# Side-chain changes in a nanobody against a plant pentacotripeptide-repeat region

The starting design was a 112-residue nanobody (VHH), modelled against a mostly helical patch on the pentacotripeptide-repeat region of a PRORP domain-containing protein from Pentapetalae. All structures and outcomes here reflect how a prediction model saw the interface, and none was measured in a lab.

Target sequence: MLSYDAITAINNYTLTEMMKEVGVRPNELTFTGVLSACAQAGLVEEGRRYFRTIEECRLESTTQHYVCVVDMFGKAGLLGEVYGVIKTMRLEPNVFVWCSFLSVCKVHKKFEMFERVVDRVMEMVKPKNDGGVYTLVSDLYVLGEKWDDAERVRKLMVNQNVRKARGSSFIRSGVG

Starting nanobody: EVQLVESGGGLVQAGGSLRLSCVASGITISNRDMAWYRQPPGNERDWVATIEGDWTLYADSVKGRFTVSRDNAKNTLYLQMNSLEPEDTATYYCWDNDNKIWGQGTLVTVSS

Modelled complex:
């Protein structure tokens, strides 16, 4: 039995065609809904078609669109497409897109994909704000048997926490 | 007009080798993000290999057996397929990620 999300995705391909015929234009939220449904239902070919259609409708792809397609392609094991999507983003991936990408690398044990992007990731993220990404990076270095790099990343997290505690008298006096 | 034309497919015995070619026109393939995909009969299209500059990435099912490469002078992308298995039977497609363009495909049949 098709899930509610899968039934919605099937109906939405017809909706997009009908909207073009009557001159009503889809917006970014239309494609967020359709791509989310495709990702949930594993409808990769439909999701690929809708993602391509965003540009044809002269809309800008949003961060949520990219998170949806990275998740969709990652679940399907289409890792070349995951990489291809990241390569062609007009906007620099934010922490949510990178988290999704790195999670795909970890699940599929693809150290070489991670290695291709790690410098871009590390230039963007901060230990205090992005601990989840730092954990993923450390885990991926472990996967790649890069023990020294994994330890270095873990020490950056620990050193940031110690420096934050010592450097913040307001927080330190509250703690004791 | 950008076109990708695959060739080199055919019938081959298990354990054999085959080299696929993808000749590009309307673009220069050097340093581009390009890929090979395959569609087994009655199944969805699967990713096989990606090449960007000198960097390559392979699906687990083909790693160590397939090699993607390019010849910039001939504007041609290659897929060298060794130790072929019946599971490799599929139509193979060349993909240009920048223009989102597929080739027409070339059929590879691996007999047991």
């Amino acid at each position: 039995m098709l899930s509610y999300d899968a039934i919605t995705a099937i109906n939405n391909y017809t909706l997009t065609e009908m909207m073009k015929e009557v001159g009503v234009r889809p917006n970014e939220l239309t494609f967020t809904g359709v791509l989310s449904a495709c990702a949930q239902a594993g409808l990769v070919e439909e999701g690929r078609r809708y993602f391509r259609t965003i540009e044809e409708c002269r809309l800008e792809s949003t961060t949520q669109h990219y998170v949806c397609v990275v998740d969709m392609f990652g679940k399907a094991g289409l890792l070349g497409e995951v990489y291809g999507v990241i390569k062609t983003m007009r906007l620099e991936p934010n922490v949510f897109v990178w988290c999704s990408f790195l999670s795909v690398c970890k699940v599929h044990k693809k150290f070489e994909m991670f290695e291709r992007v790690v410098d871009r990731v590390m230039e963007m993220v901060k230990p205090k704000n992005d601990g989840g990404v730092y954990t993923l990076v450390s885990d991926l270095y472990v996967l790649g048997e890069k023990w020294d790099d994994a330890e270095r990343v873990r020490k950056l997290m620990v050193n940031q926490n110690v420096r934050k505690a010592r450097g913040s008298s307001f927080i330190r006096s509250g703690v004791g | 007009e950008v076109q990708l034309v695959e060739s080199g497919g055919g019938l081959v015995q298990a354990g054999g080798s085959l080299r696929l070619s993808c000749v590009a026109s309307g673009i220069t393939i050097s340093n581009r993000d390009m890929a090979w995909y395959r569609q087994p009969p009655g199944n969805e299209r699967d990713w096989v290999a990606t090449i960007e500059g000198d960097w390559t990435l392979y699906a687990d099912s083909v790693k160590g057996r397939f090699t993607v490469s390019r010849d910039n002078a001939k504007n041609t992308l290659y897929l060298q397929m060794n130790s072929l298995e019946p599971e490799d039977t599929a139509t193979y497609y060349c993909w240009d990620n920048d223009n989102k363009i597929w080739g027409q495909g070339t059929l590879v049949t691996v007999s047991s």

Numbering is sequential along each chain and follows no antibody scheme.

CDR2 supplied much of the contact. Its E52 sat by the target's Y83, K87 and R116, W55 lay against Y83 and R116, and L57 met E112 and M113. The backbone of binder Y58 hydrogen-bonded to target K110. From the framework, Y37 rested on the target's E81 and W47 on L79 and G80, while D60 and K63 formed salt bridges with K110 and E112, respectively. In CDR3, N97 met target G84.

Each variant carried one binder substitution and was compared with the current lead, the best design up to that point.

## CDR1 and CDR2 around the target's Y83

W55Y replaced the CDR2 tryptophan that lay against the target's Y83 and R116. The variant looked like a far worse binder than the starting design in the prediction. It had no reliable docked arrangement, so its contacts could not be read. Tyrosine is aromatic too, but its single ring may have covered too little of this surface.

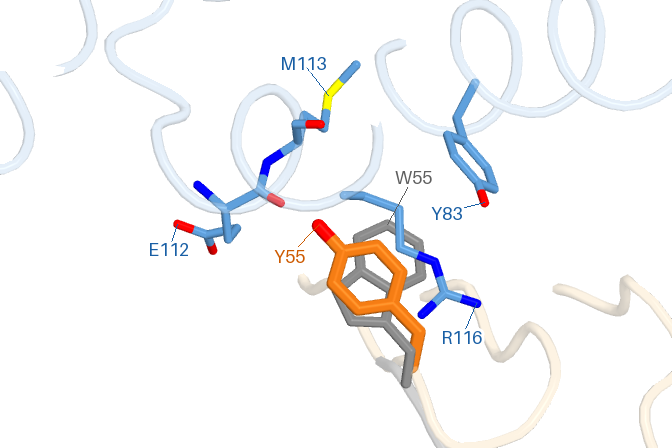
W55Y overlaid on the earlier pose near target Y83, E112, M113 and R116, with the old side chain gray, the new one orange and target residues blue. Here and below, any dashes link polar atoms that lie close in one sampled model; the discussion ignores those that don't recur across predictions.

D33E lengthened a CDR1 aspartate that only grazed the target's Y83, G84 and K87. This variant was predicted to bind far worse, and the model could not place it with confidence. The charge was unchanged, which suggested that the extra methylene was hard to accommodate.

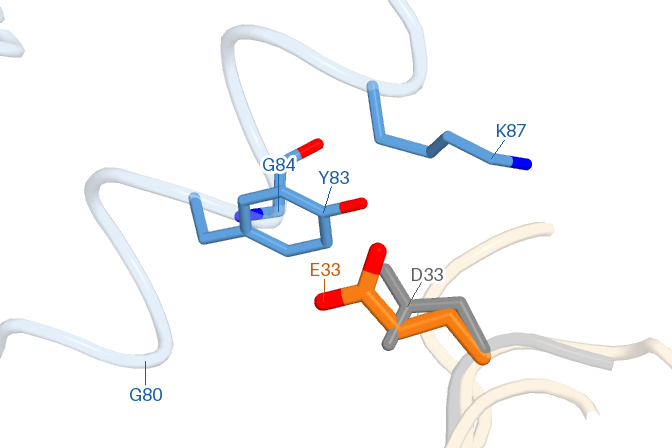
D33E overlaid on the earlier pose, with target G80, Y83, G84 and K87.

W55G removed the side chain resting on target Y83 and R116 altogether. Computationally, it bound much less favorably than the current lead, and no trustworthy pose emerged. Glycine offers no packing surface and makes a loop more flexible, and either could have contributed.

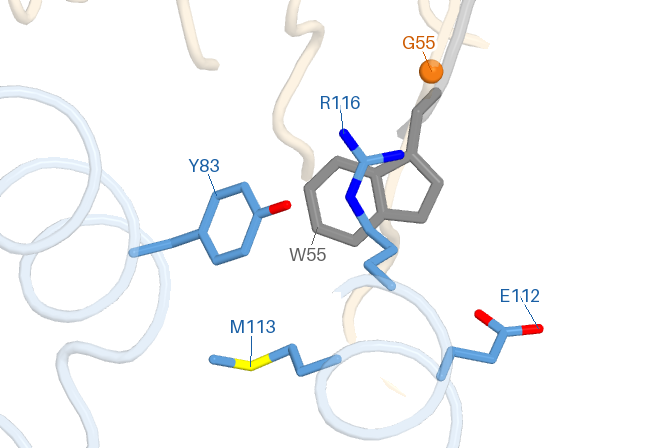
W55G beside target Y83, E112, M113 and R116.

D33N exchanged the aspartate at the edge of target Y83, G84 and K87 for a neutral amide of nearly the same size. It looked like a far better binder in the model and became the current lead. Asparagine brushed the same three residues just as lightly, so the contacts did not explain the gain. One possibility is that aspartate paid to shed water without forming a good salt bridge to K87 in return.

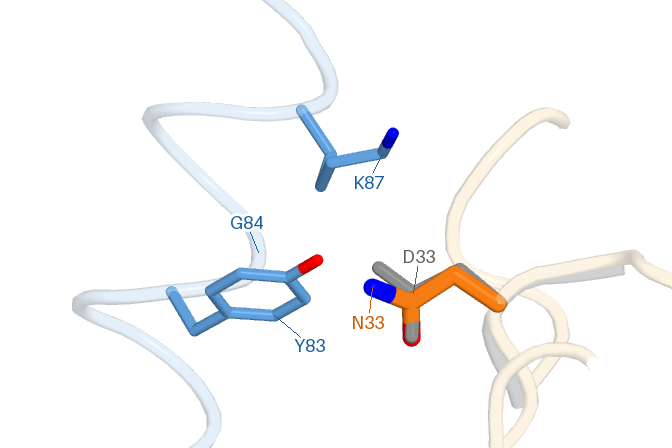
D33N beside target Y83, G84 and K87.

N33Q extended that amide, still only in glancing contact with target Y83, G84 and K87, by one carbon. Predicted binding was far worse, and N33 stayed. Glutamine did pack against Y83, but closer contact brought no benefit. Together with D33E, this pointed to a preference for a short side chain, whether charged or neutral.

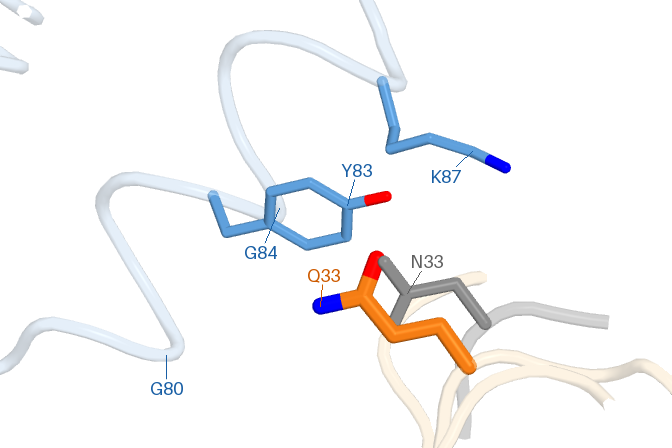
N33Q with target G80, Y83, G84 and K87.

E52D shortened the CDR2 glutamate that hydrogen-bonded to target Y83, packed against Y83 and K87, and formed salt bridges with K87 and R116. Computationally, this binder compared favorably with the current lead and replaced it, carrying both D33N and E52D. Aspartate kept the hydrogen bond, both salt bridges and the packing on Y83, giving up only the packing on K87. It probably held the same charge in place with less flexibility to lose on binding.

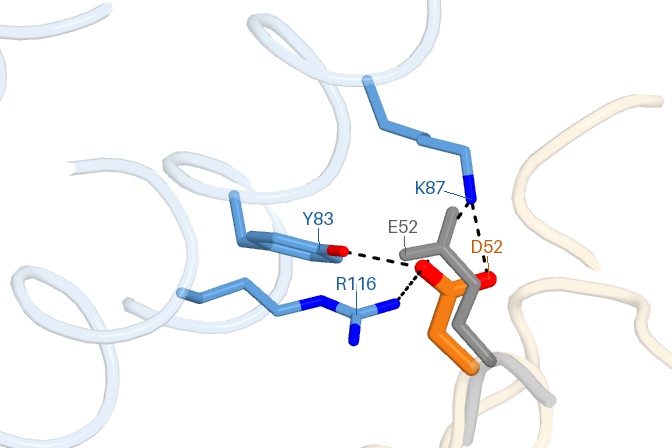
E52D among target Y83, K87 and R116.

## CDR3 beside the target's G84

N97Y put a large ring in place of an asparagine that lay on target G84 and hydrogen-bonded to its backbone. The variant looked like a worse binder in the prediction and was dropped. Tyrosine spread across G80, E81 and G84, and its hydrogen bond went to the backbone of G80. Glycines leave a helix backbone exposed, and the compact amide may have matched that surface better despite touching less of it.

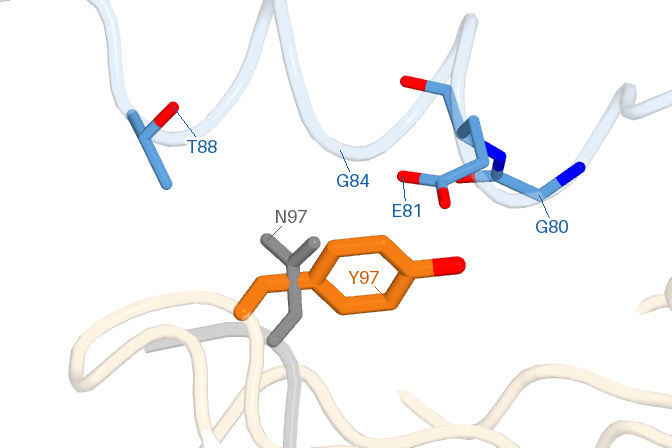
N97Y with target G80, E81, G84 and T88.

## CDR2 along the target's K110 to R116

W55R introduced a positive charge where the tryptophan now contacted target M113 as well as Y83 and R116. It was expected to bind far worse, and its placement on the target was uncertain. Arginine lacks the broad indole surface, and it would also have put a like charge near R116.

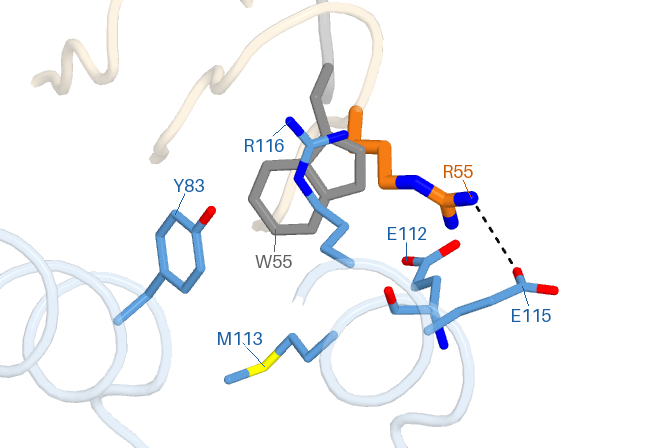
W55R near target Y83, E112, M113, E115 and R116.

L57R changed the leucine nestled against target E112 and M113. In the calculation, it bound much less favorably than the current lead, with no dependable pose. Although arginine could in principle pair with E112, losing a compact nonpolar partner for M113 probably mattered more, and the target's K110 was also nearby.

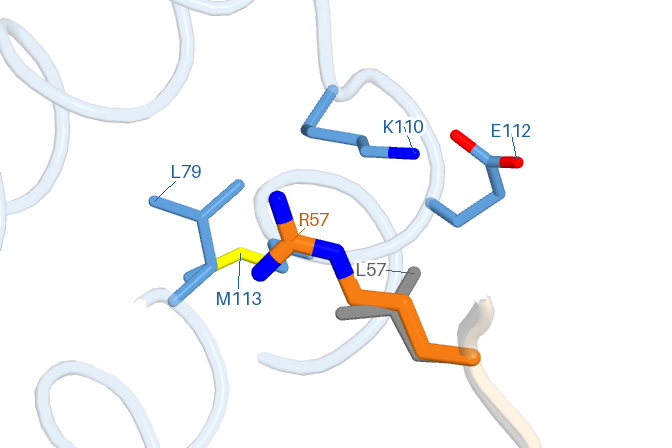
L57R overlaid on the earlier pose, with target L79, K110, E112 and M113.

L57Y placed an aromatic ring at that same contact with target E112 and M113. It looked like a far worse binder computationally, and the model again failed to settle on a docking. Both replacements were larger than leucine and had polar tips, so the site seemed to suit a modest aliphatic side chain.

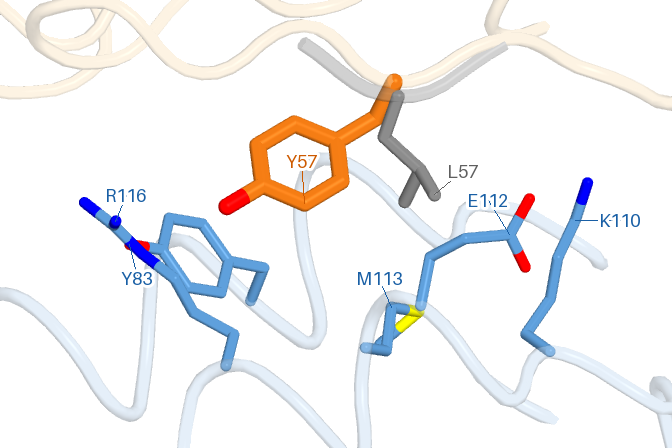
L57Y overlaid on the earlier pose, with target Y83, K110, E112, M113 and R116.

Y58L altered a residue whose link to the target was a backbone hydrogen bond to K110. The variant was predicted to bind about equally well, and the current lead kept Y58. Leucine preserved the bond, as a main-chain interaction would allow, suggesting that the ring added little.

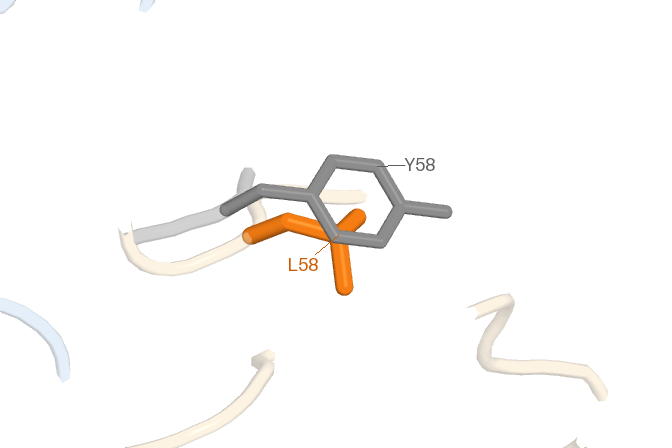
Y58L, with no target residue close enough to be drawn.

D52V replaced the aspartate that engaged target Y83 and paired with K87 and R116. Its computed binding was far less favorable than the current lead's, and no convincing complex formed. Valine is similar in size but can make neither the salt bridges nor the side-chain hydrogen bond. The earlier gain from shortening this residue therefore seemed to depend on keeping the carboxylate.

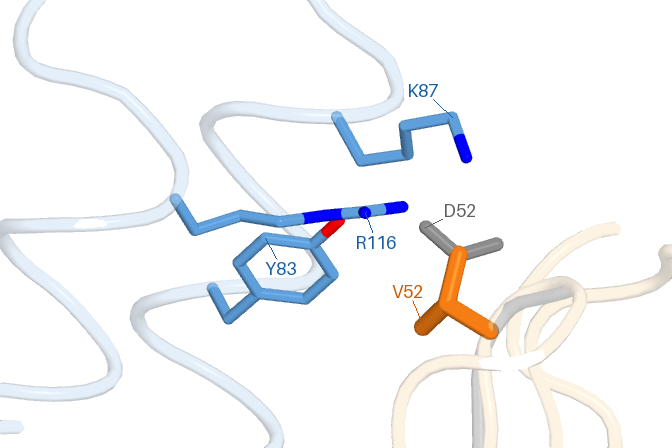
D52V overlaid on the earlier pose, with target Y83, K87 and R116.

W55Y was then tested in the background containing N33 and D52, where the tryptophan covered target Y83, M113 and R116. It looked like a far worse binder than the current lead in the model. This time there was a readable pose, with tyrosine against Y83, E112, M113 and R116 and hydrogen-bonded to the backbone of M113.

Elsewhere, binder L57 and K63 lost their interactions with target E112, and the Y58 backbone bond to K110 disappeared. Like charges also drew close: binder E44 to target E45, and binder K63 to target K110. Tryptophan may thus have helped seat the whole nanobody, a role none of its replacements appeared to fill.

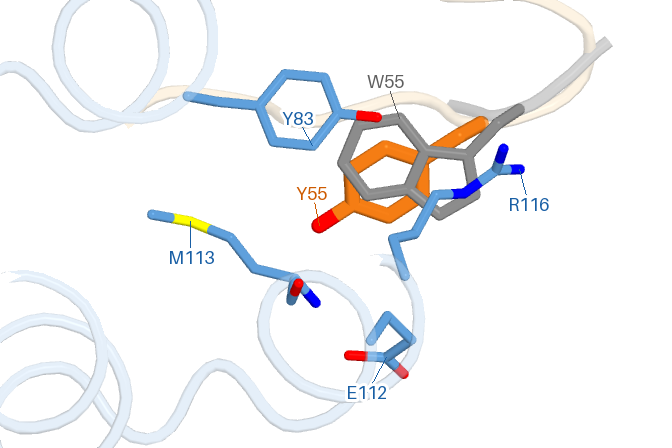
W55Y with target Y83, E112, M113 and R116.

## The CDR3 rim and the CDR1 contacts

K100N neutralized a CDR3 lysine that just skimmed target T88. The variant was predicted to bind better and became the current lead. Asparagine made only a faint contact, with target R52, but new packing appeared elsewhere: binder Y37 on target L78, W47 on K110 and D52 on K87. Removing a positive charge near R52 may have let the nanobody settle closer, though the local contacts alone could not account for the improvement.

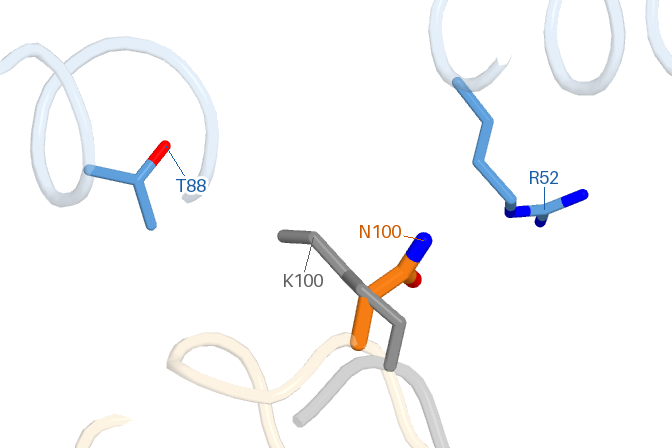
K100N near target R52 and T88.

Y58R added a positive charge to the residue whose backbone bonded to target K110. Computationally, it bound less favorably than the current lead and was not kept. The backbone bond survived, but binder D52 lost its packing on target K87, and binder W95 lost its packing on G80. Since leucine had been tolerated, arginine's charge or reach was a likelier cause than the missing ring.

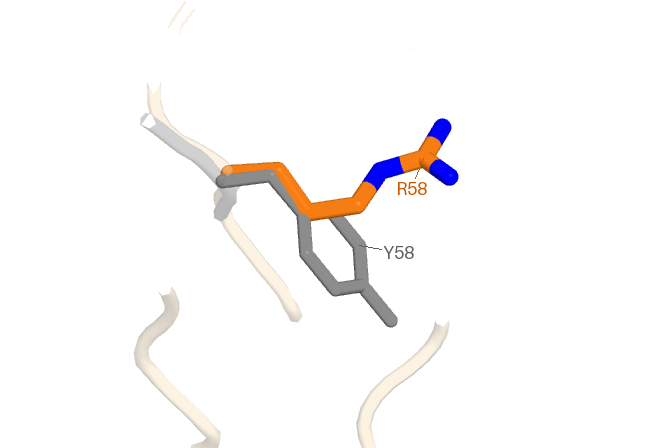
Y58R, with no target residue near enough to be shown.

N33F put a bulky hydrophobic ring in place of the asparagine, which by now rested against target Y83. The variant looked like a far worse binder in the prediction, so N33 remained. Phenylalanine packed against Y83, G84 and K87, and binder L57 gained contact with target L79. However, binder Y37 lost its L78 contact and its hydrogen bond to the E81 backbone, W47 lost K110, and binder K63 moved close to that like-charged lysine. The ring probably wedged the framework out of position, consistent with the other enlargements at 33.

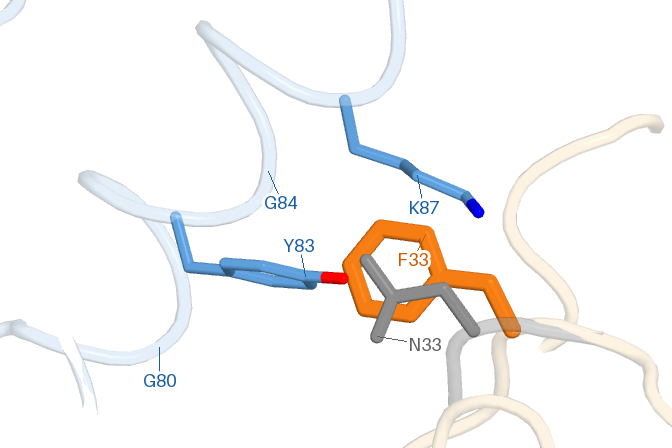
N33F with target G80, Y83, G84 and K87.

## The resulting interface

The best design overall carried D33N, E52D and K100N. It had a confidently modelled interface and was predicted to bind far better than the start.

Final nanobody: EVQLVESGGGLVQAGGSLRLSCVASGITISNRNMAWYRQPPGNERDWVATIDGDWTLYADSVKGRFTVSRDNAKNTLYLQMNSLEPEDTATYYCWDNDNNIWGQGTLVTVSS

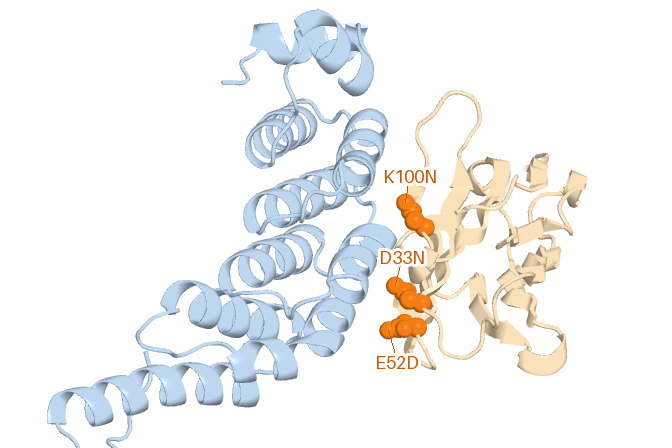
The whole final complex, with the target pale blue, the binder pale orange and the side chains that differ from the start as orange spheres.

For this target, the predictions favored a short acid at binder position 52, hydrogen-bonding to Y83 and pairing with K87 and R116. They favored tryptophan at 55, spanning Y83, M113 and R116, and leucine at 57, against E112 and M113. Asparagine was the preferred residue among those tried at 33 beside Y83, at 97 over G84 and at 100 on the rim. Position 58 contributed through its backbone and accepted either tyrosine or leucine.

Around these, the model placed binder Y37, W47, W95 and W102 over the target's L78 to E81 stretch, with binder D60 and K63 pairing with target K110 and E112. None of those binder positions was varied, nor was R45, which remained close to the target's like-charged R48.

The predictions argued against longer or bulkier residues at 33, 57 and 97, removing the acid at 52, replacing W55, and positive charges at 55, 57, 58 or 100. Extra contact at one side chain was a poor guide, and the favored designs kept the CDR2 and framework contacts in place together.